# Substitutions in a minibinder against a collagen-like protein

The target was a collagen-like protein from Eubacteriales, possibly a single domain of it. Its site consisted mainly of strands and loops, with a hydrophobic patch, several prolines and acidic side chains.

Target sequence: MAATVQVGTVTTGDSQTPAQVTNSGDENHAIFDFVIPKGEDGATGADGIIGPTGPTGATGPTGATGPTGAKGATGPTGPCCRADQLLAAYSTPPQPGTNGGALVFDMNALINGSSITHMAGSANIVIQQTGYYSVAFSATVAPVKNASLPASVTLSMRLQGTDVPGAAAIQVLHNSQSAENVALSQMIRVTTVPATLNIIGSGSSFLYSTASVSVIRIGDIS

Starting binder, 65 residues in three helices: SLSDDEKMAQARQVAMKAMELMPSLSPKGRERLKNSFLKTLEKTKFAQFVEPIREMFDAYIDMLN

Computed backbone of the complex, before any changes:
Amino acid sequence: MAATVQVGTVTTGDSQTPAQVTNSGDENHAIFDFVIPKGEDGATGADGIIGPTGPTGATGPTGATGPTGAKGATGPTGPCCRADQLLAAYSTPPQPGTNGGALVFDMNALINGSSITHMAGSANIVIQQTGYYSVAFSATVAPVKNASLPASVTLSMRLQGTDVPGAAAIQVLHNSQSAENVALSQMIRVTTVPATLNIIGSGSSFLYSTASVSVIRIGDIS
Amino acid sequence: SLSDDEKMAQARQVAMKAMELMPSLSPKGRERLKNSFLKTLEKTKFAQFVEPIREMFDAYIDMLN
Repeated sequence: MAATVQVGTVTTGDSQTPAQVTNSGDENHAIFDFVIPKGEDGATGADGIIGPTGPTGATGPTGATGPTGAKGATGPTGPCCRADQLLAAYSTPPQPGTNGGALVFDMNALINGSSITHMAGSANIVIQQTGYYSVAFSATVAPVKNASLPASVTLSMRLQGTDVPGAAAIQVLHNSQSAENVALSQMIRVTTVPATLNIIGSGSSFLYSTASVSVIRIGDIS
Repeated sequence: SLSDDEKMAQARQVAMKAMELMPSLSPKGRERLKNSFLKTLEKTKFAQFVEPIREMFDAYIDMLN
């Protein structure tokens, strides 16, 4: 009997209506209804009606990864017809990152197959099948407001809590206007499952935005 | 724990809706929406996430303002 929370209605009041949130559910099954004032640019068309219905967002973003990306891996003679094992997840808005904290991916653009799982809103990507995997990550990092500068931020890819060799990058943020790209890419061997993959920040507090991760299963270990 | 991770993920999804609405609000409206959200969240089984969500809102509002 797990507690839940979800978006209910989003309505526009008149220009005098204060922005507010109310719960039309109960404390165990909360439904948050939003009211915003009229006359503000309510970004209405983009989102109001659909409320990202739970983290699994319909998986609508499936078509993006046409099978072509893995063309070079055709040498195998195993069973054809096996579905590609793919994950693409992301989070666009600026979000706080902390020392020792994992970066969160709020949206799933694509999940195909069952070897790689991710719940939208989680920092953790779970590898469910042994094998070789290719992982790519990028984000923009920037200082928090009133940061002590220069601020040093390291992002590291971890598999089961252990740093993946070669998959770390450091940025030093020198002024309040800094916005620096971080990219990490590595092939990993997963021999025990389930295995948790994530990106860990360390050093100064920071903001990260336009975070994106993709994971592709390359093949069996042999 | 895994249960806490699942609850946090849900709380973040609802908070993302609030953040989607913030660009269209004045700075005062952004603070009001944040405070109303957090007060409402505090009265649910998700109260333990009020502070992490506050930090998320504060970072985003600072970026917008």

Binder helices 1 and 2 covered target V5, V7, F32 and F34. Helix 1 also reached target D106 and M119, while helix 3 lay against target P93 and P94. All structures and binding changes were computed rather than measured, reflecting a model's assessment of each interface. Residues below belong to the binder unless marked as the target's.

## 1. R32->F

R32, in helix 2, only grazed target P18 and A19. The R32->F variant was predicted to bind about as well as the starting design, which remained the current lead. The ring rested on target P18, while L25 exchanged target I36 for target A19, suggesting little net gain in packing.

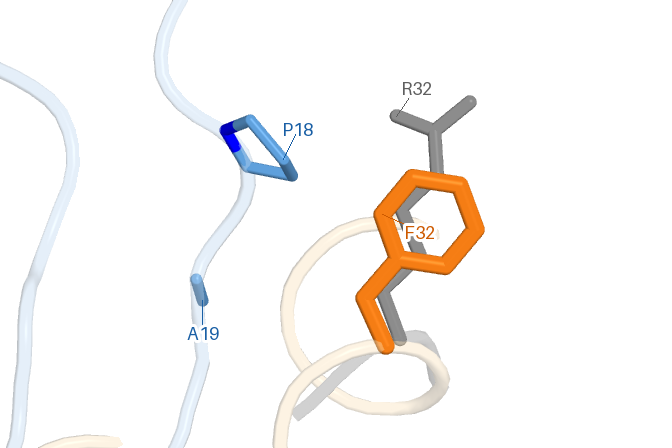
R32->F near target P18 and A19, with the old side chain gray, the new one orange and target residues blue. In every panel, a dashed line is a polar contact in that particular model; some don't hold up in repeat predictions, and the text doesn't count them.

## 2. Q10->M

Q10, in helix 1, hydrogen-bonded to the backbone of target V5. The binding prediction for Q10->M was a gain, and this variant became the current lead. Methionine packed against target T4 and V5, and L2 reached target A2. Nonpolar contact along this strand apparently outweighed the lost hydrogen bond.

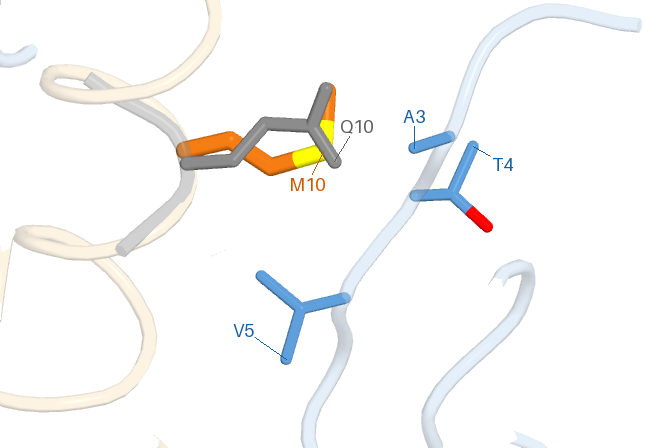
Q10->M beside target A3, T4 and V5.

## 3. L33->P

L33, in helix 2, lay against target A19. The L33->P variant showed lower predicted binding than the current lead. Proline kept that contact and S36 gained packing with target V21, but L21 lost target V10. Lacking a backbone amide hydrogen, proline probably disturbed the helix.

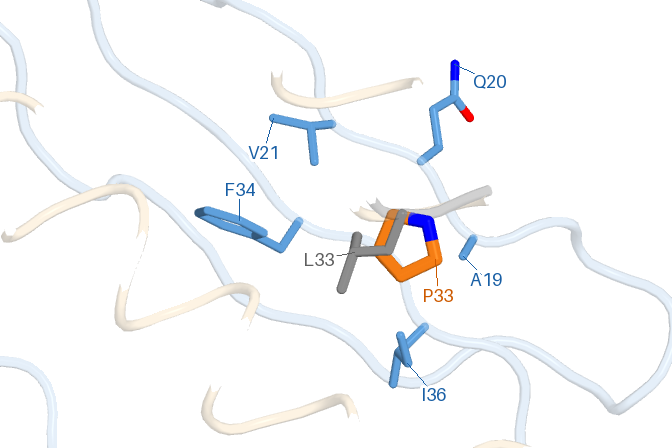
L33->P among target A19, Q20, V21, F34 and I36.

## 4. L41->E

L41, in helix 2, touched target F32. Incorporating L41->E was expected to reduce affinity. Glutamate still met the ring, while A9 lost target M119. A charged group was probably a poor replacement for leucine against this aromatic surface.

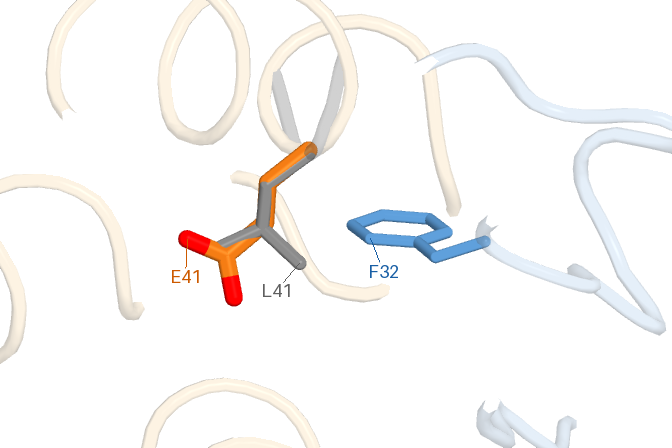
L41->E against target F32.

## 5. M63->L

M63, in helix 3, rested on target P94. The M63->L variant was predicted to bind more weakly than the current lead. Leucine touched the same proline, so the contacts did not explain the decline.

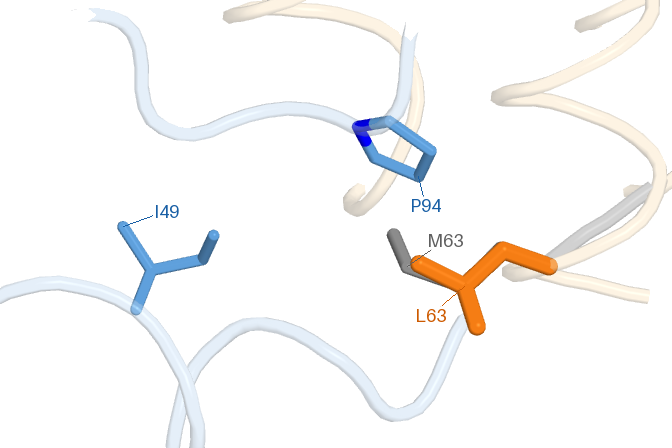
M63->L near target I49 and P94.

## 6. E6->R

E6, in helix 1, contacted target M119. The computed effect of E6->R on binding was a loss. Arginine retained that contact, but L2 parted from target A2 and M10 from target V5. The charge reversal may have shifted the start of the helix.

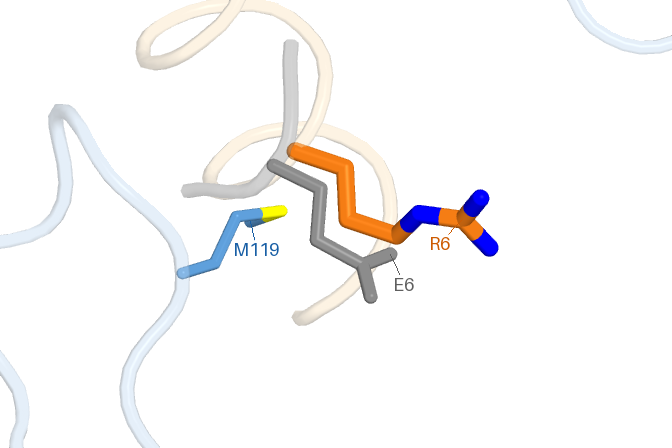
E6->R beside target M119.

## 7. R32->P

R32 of helix 2 lay at the fringe of the interface, brushing target P18 and A19. The R32->P variant showed reduced binding in the model. Proline met target P18; L33 gained target F34 and S36 packed against target V21, while L25 lost target I36 and T44 lost target E27. Since phenylalanine was tolerated here, helix distortion seemed a likelier cause than removal of the charge.

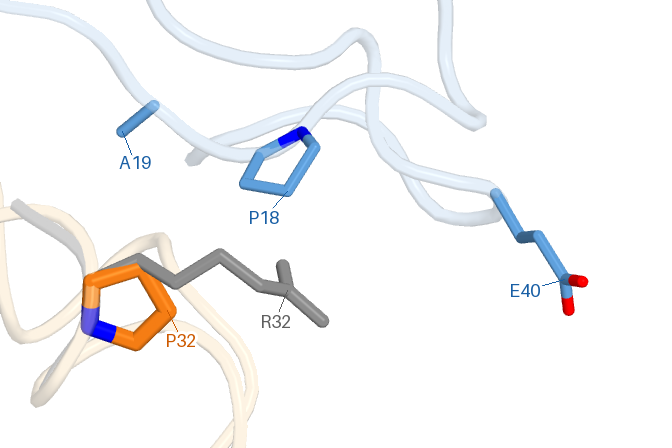
R32->P near target P18, A19 and E40.

## 8. Y60->F

Y60, in helix 3, covered target P93 and P94. Incorporating Y60->F lowered the predicted affinity. Phenylalanine kept only target P94, suggesting that the hydroxyl helped the side chain span both prolines.

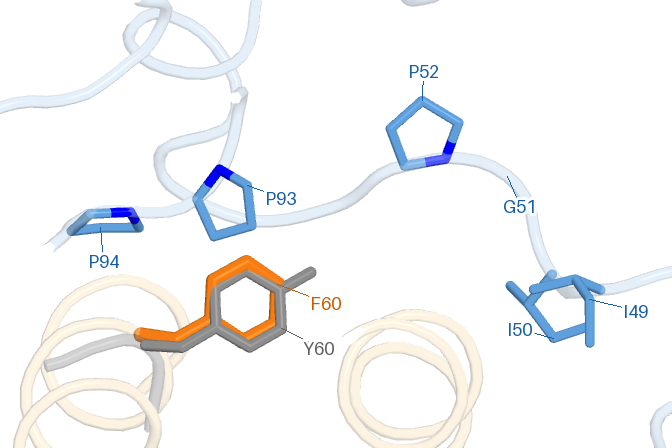
Y60->F with target P93, P94 and the I49 to P52 segment.

## 9. V14->M

V14, in helix 1, sat among target V5, Q6, V7 and F32. The V14->M variant was expected to bind less well than the current lead. Methionine kept these partners and D62 formed a salt bridge with target K145, but T44 lost target E27. The longer side chain may have crowded a space that valine already filled.

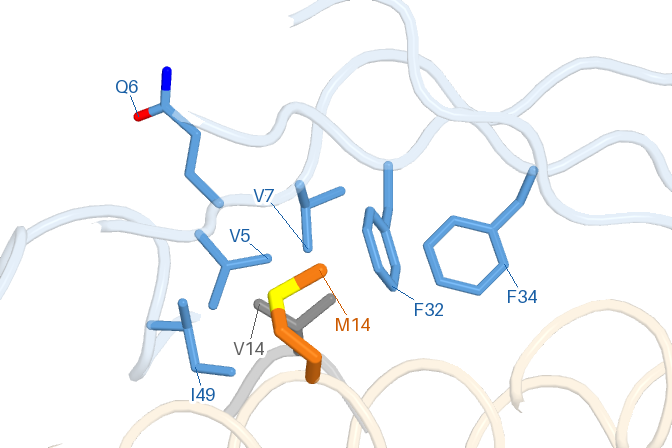
V14->M among target V5, Q6, V7 and F32.

## 10. L41->Y

L41 presented an aliphatic side chain from helix 2 to target F32. The binding prediction for L41->Y was a loss. Tyrosine maintained the contact, but L25 lost target I36 and T44 lost target E27. As with glutamate, a more polar, differently shaped side chain seemed to fit less well than leucine.

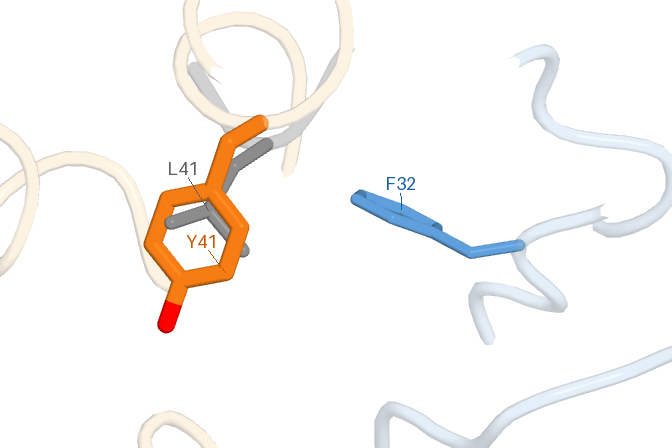
L41->Y against target F32.

## 11. Q13->F

Q13, in helix 1, hydrogen-bonded to the backbone of target D106 and touched target A120. The Q13->F variant showed weaker modelled binding. Phenylalanine gave up both interactions and lay against target T56, which probably did not compensate for the hydrogen bond.

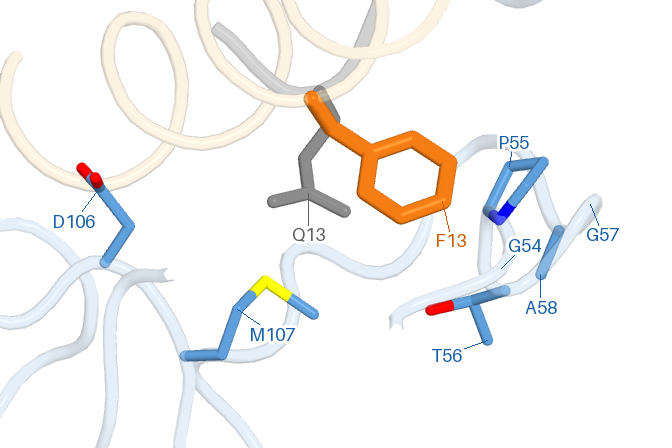
Q13->F near target T56, D106 and M107.

## 12. A11->V

A11, in helix 1, made only glancing contact with target V5. Incorporating A11->V raised the predicted affinity, and the variant, which retained M10, became the current lead. Valine also scarcely reached target V5, leaving the gain unexplained by contacts. Better packing within the binder was one possibility.

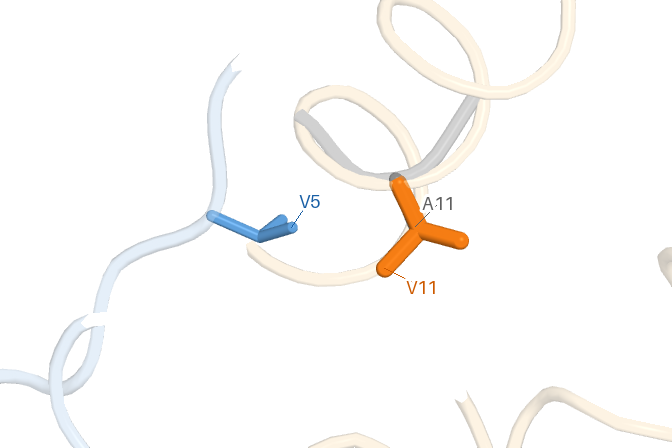
A11->V near target V5.

## 13. T44->Y

T44, in the loop after helix 2, rested against target F32. The T44->Y variant was predicted to bind far more weakly than the current lead. Tyrosine left that ring for target N23 and E27. K45 gained a hydrogen bond to target N28 and D62 a salt bridge to target K145, but A9, K17 and T40 lost target S122, V10 and T22, respectively. The bulky ring probably could not fit in threonine's place and shifted the binder.

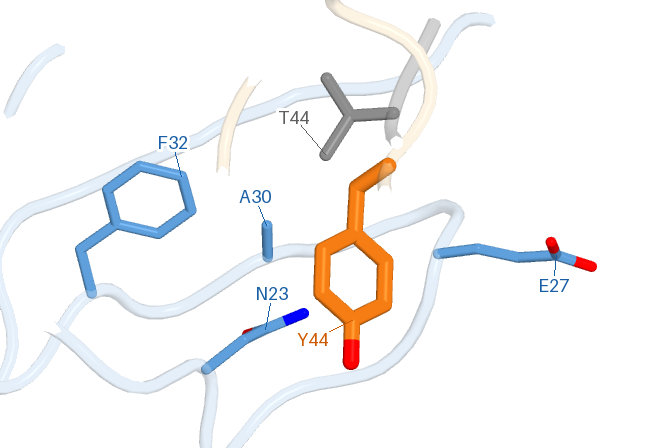
T44->Y among target N23, E27, A30 and F32.

## 14. L41->Q

In the current lead, L41 of helix 2 still adjoined target F32. The computed effect of L41->Q on binding was a loss. Glutamine preserved the contact and V11 settled against target V5, while K17 lost target V10. Because glutamine is neutral, the problem at this position seemed to extend beyond charge to polarity.

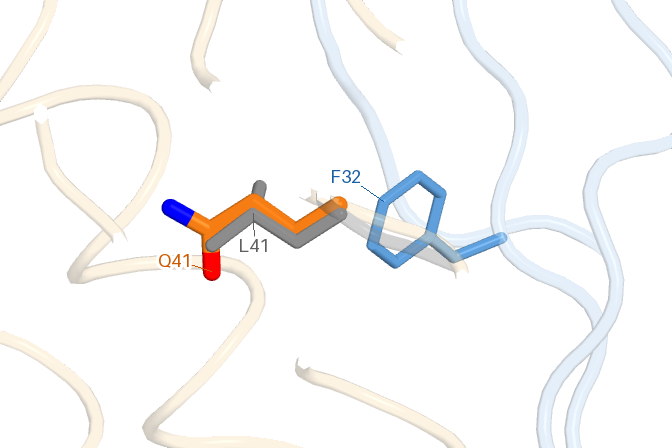
L41->Q against target F32.

## 15. L2->A

L2, in the N-terminal loop, touched target A2. The L2->A variant showed reduced predicted binding. Alanine made no lasting contact with the target, while A9 lost target S122 and M10 lost target V5. Leucine's reach may have helped secure this end of the binder.

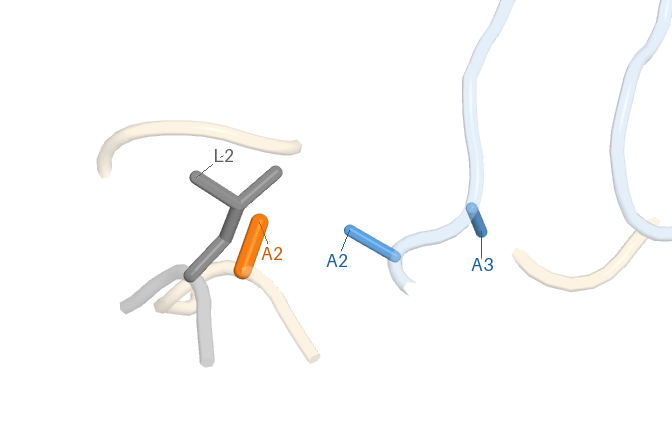
Binder L2->A near target A2 and A3.

## 16. T44->H

T44 occupied the loop position against target F32. Incorporating T44->H was expected to reduce affinity sharply. Histidine instead touched and hydrogen-bonded to target N23, while A9, M10 and K17 lost target S122, V5 and V10, respectively. Like tyrosine, it appeared too large to take threonine's place.

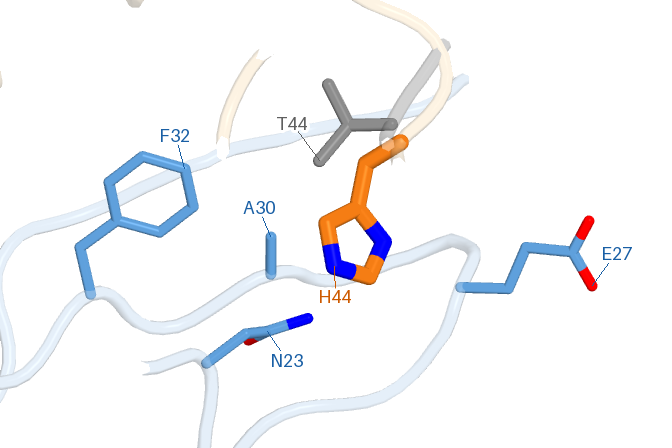
T44->H among target N23, E27, A30 and F32.

## 17. R12->K

R12, in helix 1, hydrogen-bonded to target Q95, lay against target V104 and formed a salt bridge with target D106. The R12->K variant was predicted to bind much more weakly than the current lead. Lysine kept the salt bridge but lost the other partners. A9 separated from target M119, G121 and S122, although Q13 and M16 gained target M107 and M56 gained target P93. Charge alone apparently could not replace arginine's broad, hydrogen-bonding guanidinium group.

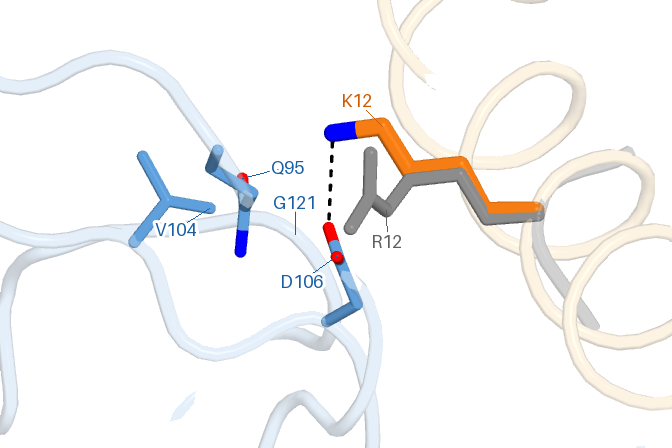
R12->K with target Q95, V104, D106 and G121.

## The final design and the target's preferences

The best design carried Q10->M and A11->V. It was predicted to bind far better than the starting design, and its interface was modelled with confidence.

Final sequence: SLSDDEKMAMVRQVAMKAMELMPSLSPKGRERLKNSFLKTLEKTKFAQFVEPIREMFDAYIDMLN

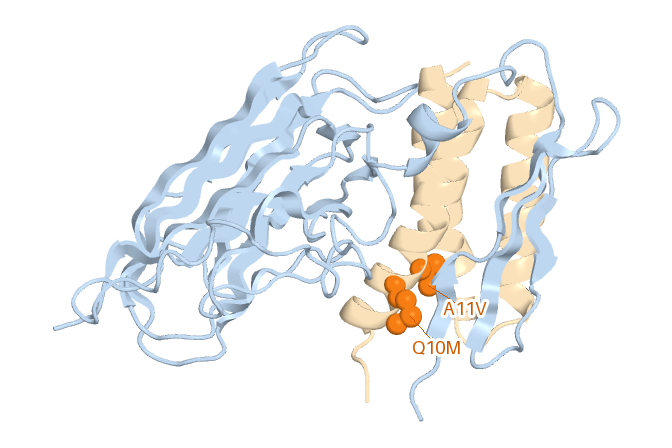
The final complex, with the target pale blue, the binder pale orange and the side chains from Q10->M and A11->V as orange spheres.

The predictions favored nonpolar coverage of the target's strands: methionine at binder position 10 against target T4 and V5, compact valine at 14 and leucine at 41 against target F32. They also preferred valine to alanine at 11, and leucine to alanine at 2. L21, F37, T40 and F46 extended this surface, and K45 paired with target E27, although none of these was varied.

The strongest preferences were for arginine at 12, linking target Q95, V104 and D106, and for a small threonine at 44 beside target F32. Glutamine was favored at 13, where it bonded to the target backbone, as were tyrosine at 60 and methionine at 63 over the target's prolines.

The predictions disfavored proline in helix 2, polar groups at 41, rings at 13 or 44, a longer side chain at 14, charge reversal at 6 and lysine at 12. Additional hydrogen bonds or salt bridges did not rescue variants that disturbed the existing fit.